User: The target is the flagellar protein FliL from an unclassified Oleiphilus.

Target sequence: MKFALAFILSMFVTSWAVAEDGETPSKRSIYHNISPAFVSNFGLSEKKLSYVKAEVSLKVENEELLEKVKQNEALVRHQIVMLLSAQTKEQMSAPAAQETIRVAALSRVKEALAEEIGKTGVEDLLFTSFVVQI

Starting binder sequence: DEEREREKRYEILLLYITYRLERAYLERRLRRLERREEDGDEDVRRLARRVRKGIKVLDRNYKFQIRVVEEEYDD

A model of the two together, with the target as the first chain:
Amino acid sequence: MKFALAFILSMFVTSWAVAEDGETPSKRSIYHNISPAFVSNFGLSEKKLSYVKAEVSLKVENEELLEKVKQNEALVRHQIVMLLSAQTKEQMSAPAAQETIRVAALSRVKEALAEEIGKTGVEDLLFTSFVVQI
Amino acid sequence: DEEREREKRYEILLLYITYRLERAYLERRLRRLERREEDGDEDVRRLARRVRKGIKVLDRNYKFQIRVVEEEYDD
């Protein structure tokens, strides 16, 4: 009985070791959708509902880092909320607004994760939807 | 319409749960930083101020998100 439990545990560990044999060239990037979508007011008018609705996906290096990112999803969401909420109507109306904001969001998310868990964990940030209503 | 009302309630519930989880995370982080603020570390003081501002922004953004949902289903 006791030896059977140890044997099963050993087989499980072996499976993990095989999964970890993926070095840098064979590492698979994983896309993680952050849900729910971001809806944020921008500008100063409370009488008119000017807002952005954004769907975000993160490109994460591997499954180990994905779990750390998930454990810190509130921190990640916070960075994006702060960034979107800080935009002016002029900034949101600019032709390159989506790309400018994407680059800034990626930078802030990477910096926050490095500060909190010692690793960025995120390779890229994508807006899978980005809709502005003025 | 009963279906529209049910959809509205689900969306509001999801917003509330997400907001509460994010706020709880920031509050825990703030308490950690506040214990260290007494040491006089300027970097810690700056981080604590940023977290306090972040909680205010989160609260305001949550109220706004509720307004958006109400407007969308009010028609």

Model: All the structures and effects on binding discussed here come from computation, not from experiments.

User: In the binder's first helix, E22 lies against target A74 and forms a salt bridge with R77, while R32 pairs with target E116. Does the E22M/R32K variant lose affinity?

Model: Yes, predicted affinity falls sharply, and no reliable bound structure emerges. Lysine keeps its positive charge, but methionine cannot pair with R77, making E22M the likelier cause. The starting design remains the parent sequence.

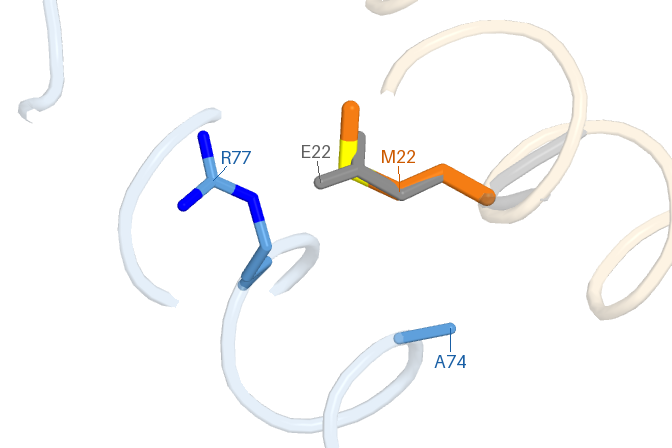
E22M overlaid on the parent's pose near A74 and R77, with the old side chain gray, the new one orange and target residues blue. In every panel, a dashed line is a polar contact in that particular model; a bond that most other predictions lack is treated as absent in the text.

User: In the second helix, binder K53 has no consistent contact, while N61 hydrogen-bonds to target S40 and touches V81. Is K53D/N61H an upgrade over the parent sequence?

Model: Yes, it's a predicted upgrade, and both changes carry forward. H61 rests on S40 and V81 and hydrogen-bonds to the V39 backbone, while D53 stays off the target. Binder L15, F64 and Q65 gain contacts with target P36, V39 and A37 respectively, though the salt bridges to E116 disappear. A polar ring may fit well between the target's strand and helix, but histidine's contribution isn't isolated.

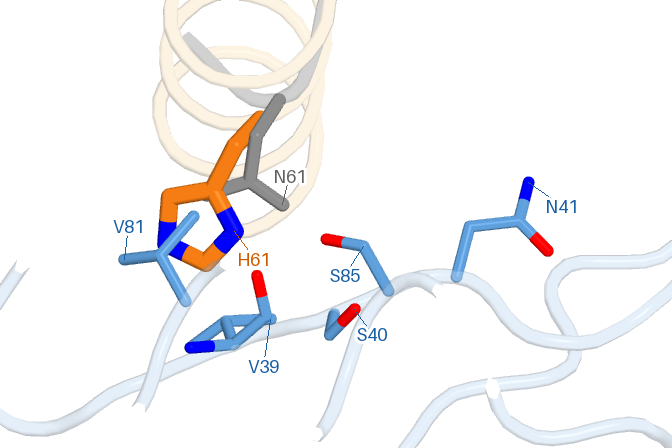
N61H among target V39, S40, V81 and S85.

User: Also in the second helix, V57 sits against target M82, and E72 pairs with target K53. Does V57E/E72F make this a better binder?

Model: No, a much worse one in the model, with no dependable placement on the target. A charge beside greasy M82 and the loss of a salt bridge could each hurt.

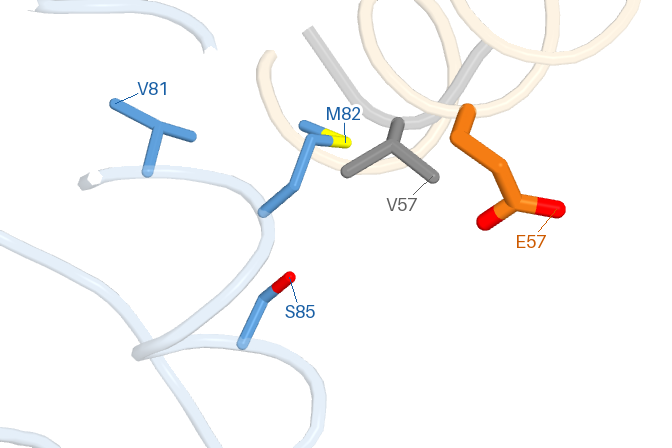
V57E near target V81, M82 and S85.

User: In the same helix, binder L47 makes no lasting contact, and R67 leans on target L49. Does L47R/R67K lose affinity?

Model: No, it gains predicted affinity and becomes the parent sequence. R47 forms a salt bridge with target E115, while K67 has no stable contact in this structure. The new charge pair may explain the gain, though the shorter lysine could contribute too.

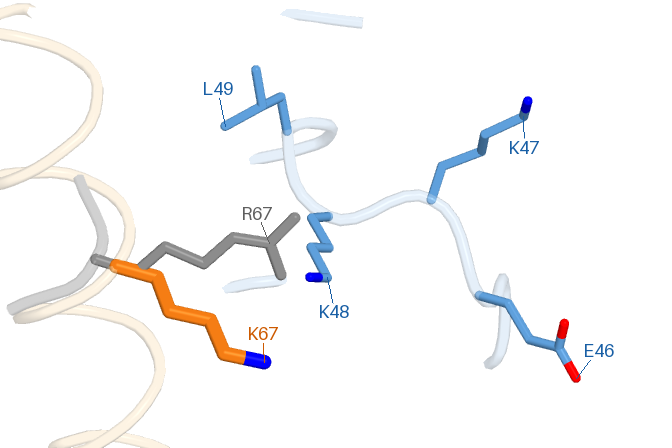
R67K beside the target stretch from E46 to L49.

User: Binder R29 only grazes target L75, while F64, in the second helix, covers target V39, S40, N41 and Y51. Is R29Y/F64Y an upgrade?

Model: No, it's a large predicted downgrade, without a credible bound structure. Since R29 contributes little contact, I suspect the closely surrounded ring at 64 accommodates a hydroxyl poorly.

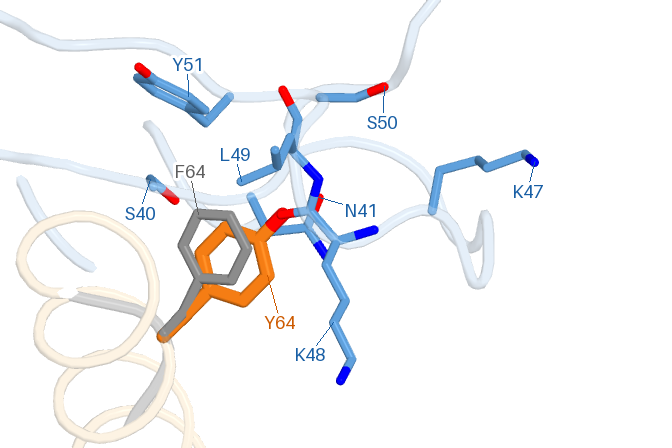
F64Y overlaid on the parent's pose near target S40, N41, L49 and Y51.

User: In the first helix, L15 rests on target P36, and L21 just brushes A74. Does L15A/L21A improve the binder?

Model: No, predicted binding is worse, so the leucines stay. A15 hardly reaches P36, and A21 remains marginal at A74. Alanine probably leaves the nonpolar proline ring less well covered.

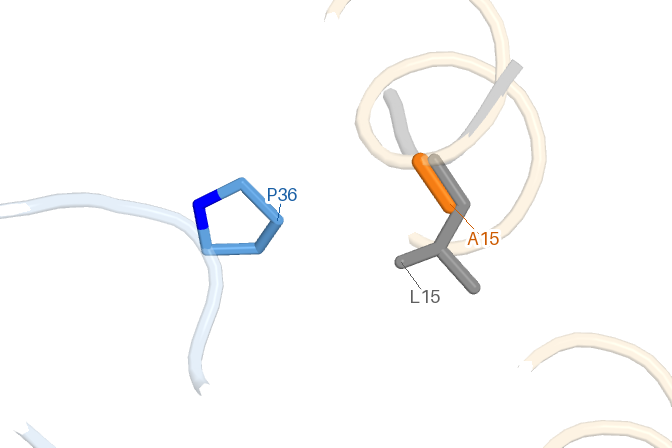
L15A next to target P36.

User: Binder R47 pairs with target E115. Q65, in the second helix, touches target V39 and hydrogen-bonds to the A37 backbone. Does R47K/Q65L lose affinity?

Model: Yes, the predicted loss is large, and the complex becomes uncertain. Branched, nonpolar leucine may suit this partly polar strand edge badly, or lysine may substitute poorly for arginine.

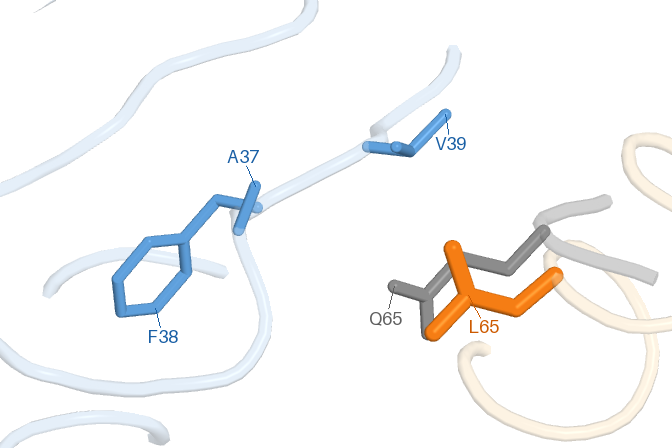
Q65L beside target A37, F38 and V39.

User: L26, in the first helix, lies against target H78. Is L26E/Q65W, which also replaces that glutamine by A37 and V39, an upgrade?

Model: No, it's a steep predicted downgrade, with no trustworthy pose. Glutamate offers H78 less nonpolar surface, and tryptophan may crowd the strand.

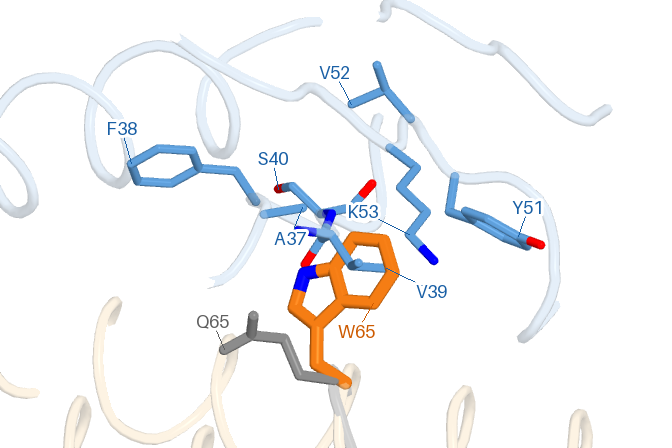
Q65W overlaid on the parent's pose near target A37, V39, Y51 and K53.

User: Binder E22 and L26 face the same target helix, one at A74 and R77, the other at H78. Does E22F/L26M make a better binder?

Model: No, a far worse one by prediction, and its placement is unclear. Methionine stays hydrophobic, so the lost charge opposite R77 seems the stronger explanation, although leucine's shape may matter too.

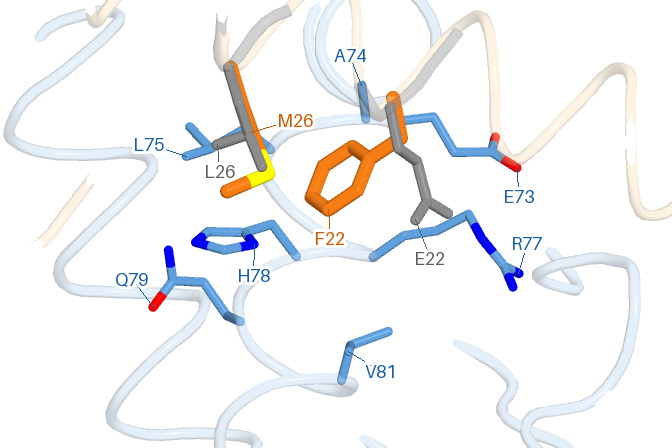
E22F/L26M overlaid on the parent's pose near target A74, R77 and H78.

User: Does E22L/F64Y lose affinity? It alters the binder's salt bridge to R77 and its ring against V39, S40, N41 and Y51.

Model: Yes, heavily in the prediction, leaving no convincing complex. Leucine cannot pair with R77, and tyrosine again adds a hydroxyl. Both positions have featured in earlier losses, so neither can be singled out.

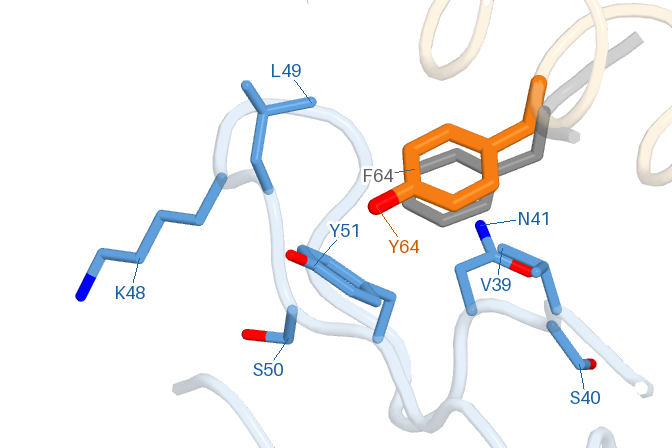
F64Y among target V39, S40, N41 and Y51.

User: One helical turn from F64, binder V68 shares its contacts with target V39 and Y51. Is F64H/V68I an upgrade?

Model: No, it's a major predicted downgrade, and the model cannot place the binder reliably. Histidine is smaller and more polar than phenylalanine, while isoleucine adds bulk. This patch may need a close nonpolar fit.

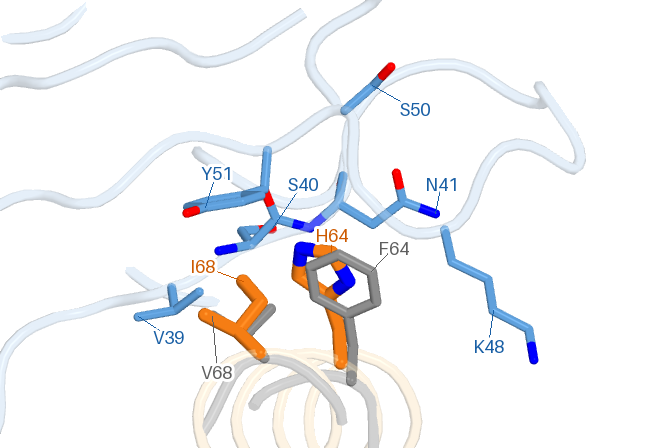
F64H/V68I overlaid on the parent's pose near target V39, S40, N41 and Y51.

User: Does E22Y/V57L make a better binder, replacing the glutamate at target A74 and R77 and the valine at M82?

Model: No, it's expected to be much worse, with no well-defined bound structure. Tyrosine can hydrogen-bond but lacks the charge that probably suits R77. The larger leucine may also fit poorly against M82.

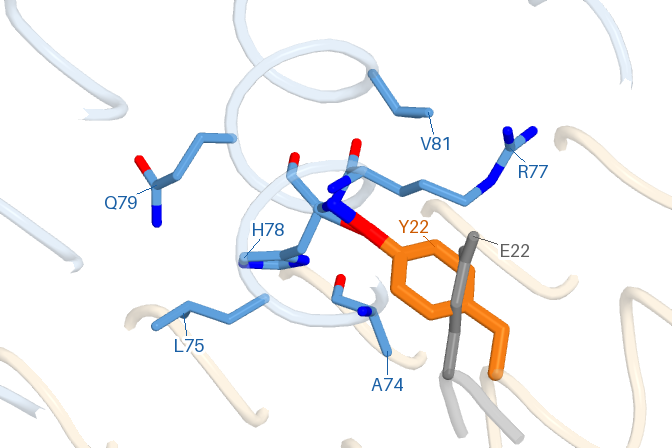
E22Y near target A74, R77 and H78.

User: Binder R29 skims target L75, and Q65 touches V39 and hydrogen-bonds to the A37 backbone. Does R29K/Q65E lose affinity?

Model: No, it gains predicted affinity and becomes the parent sequence. K29 has no persistent contact, and E65 stays against V39 without the hydrogen bond. These contacts don't explain the gain. They do suggest that the bond is dispensable, and that glutamine-like size and polarity may matter more at 65.

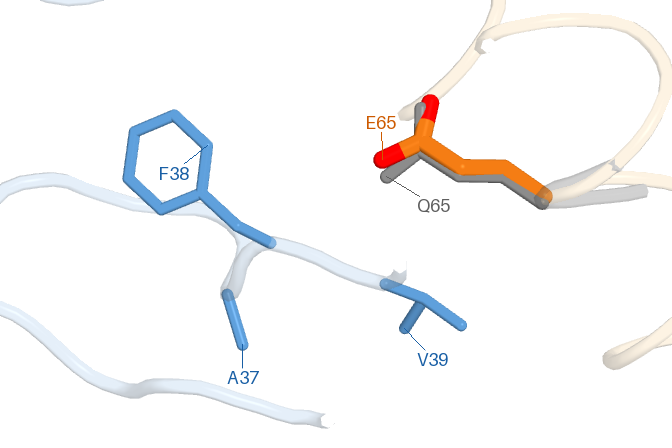
Q65E beside target A37, F38 and V39.

User: In the first helix, L13 has no regular target contact, while L14 rests on target P36. Is L13R/L14E an upgrade?

Model: No, it's a large predicted downgrade. R13 stays off the target, and E14 scarcely touches P36. New hydrogen bonds, from binder E22 to the target H78 backbone and from binder Y62 to target R77, don't compensate. As with L15A/L21A, losing nonpolar cover on the proline is a plausible cause.

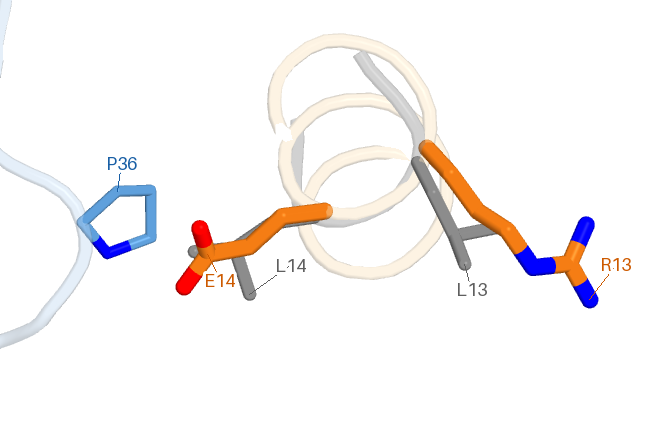
L13R/L14E near target P36.

User: In the current parent sequence, F64 touches target V39, S40, N41, L49 and Y51, and K67 now lies against L49. Does F64L/K67R make a better binder?

Model: No, a far worse one in the model. L64 keeps only N41, while R67 still touches L49. Binder R47 and H61 regain bonds to target E115 and V39 that the parent lacks, and E72 hydrogen-bonds to target Y51, without offsetting the loss. Arginine at 67 was tolerated earlier, which points toward the missing ring.

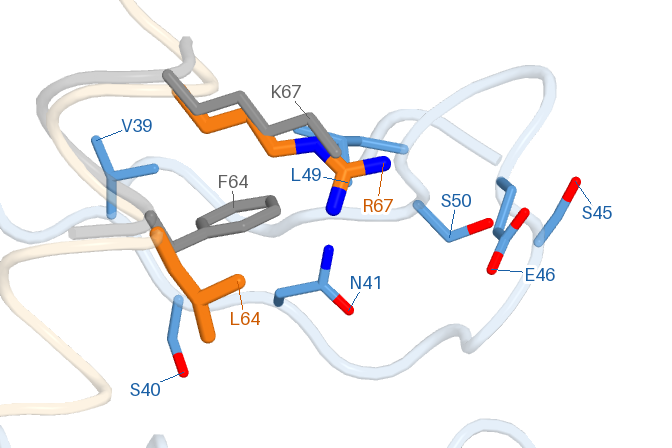
F64L/K67R near target V39, S40, N41 and L49.

User: Does L26S/F64A lose affinity? It shrinks the binder's leucine on target H78 and its phenylalanine across the strands.

Model: Yes, predicted affinity drops a long way, and no reliable pose remains. Such short side chains probably leave gaps in both helices' contacts with the target.

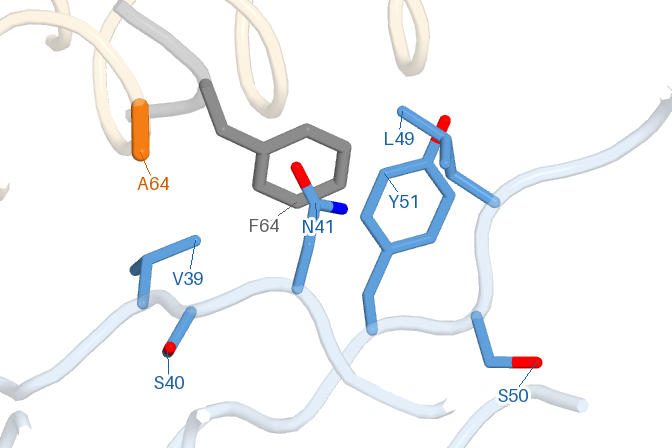
F64A near target V39, S40, N41, L49 and Y51.

User: Y25, in the first helix, lies on target A74 and L75, while E71, in the second, only brushes L49. Is Y25H/E71Q an upgrade?

Model: No, it's a severe predicted downgrade, with the binder's position uncertain. Given how little E71 touches, the likelier cause is that histidine covers the nonpolar A74 and L75 less well than tyrosine.

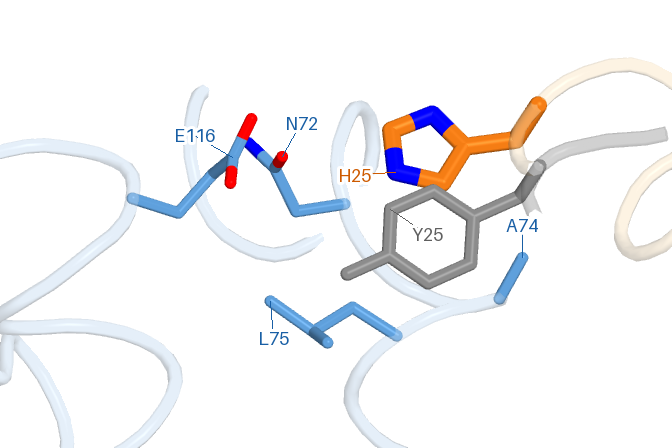
Y25H near target N72, A74, L75 and E116.

User: Which design comes out best overall?

Model: The one combining K53D/N61H, L47R/R67K and R29K/Q65E. It has a confidently modelled interface and is predicted to bind far better than the starting design.

Its sequence is: DEEREREKRYEILLLYITYRLERAYLERKLRRLERREEDGDEDVRRRARRVRDGIKVLDRHYKFEIKVVEEEYDD

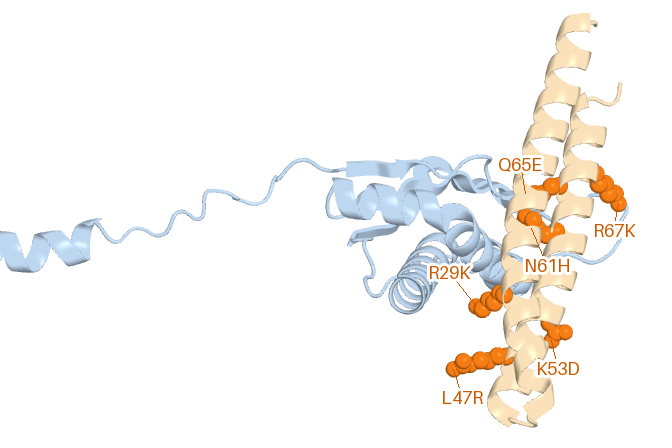
The final complex, with the target pale blue, the binder pale orange and side chains that differ from the start as orange spheres.

User: What does this target want from a binder?

Model: The predictions favor nonpolar coverage with one well-placed charge pair. On the binder's first helix, that means leucines at 14 and 15 over target P36, with T18 alongside, and glutamate at 22 opposite R77. A large aromatic ring at 25 covers A74 and L75, and leucine at 26 meets H78.

On the second helix, they favor valine at 57 against target M82, histidine at 61 between S40 and V81, and phenylalanine at 64 across V39, S40, N41, L49 and Y51. Glutamate at 65 and valine at 68 flank V39, and lysine at 67 rests on L49. The salt bridges to target E115 and E116 are absent from the best model, so they appear optional.

The predictions argue against removing the charge at 22, replacing F64 even with another ring, putting leucine or tryptophan at 65, and shrinking or charging the nonpolar contacts. Every variant has two changes, so these preferences are inferences, best supported at 22 and 64, where several different replacements all accompany large predicted losses.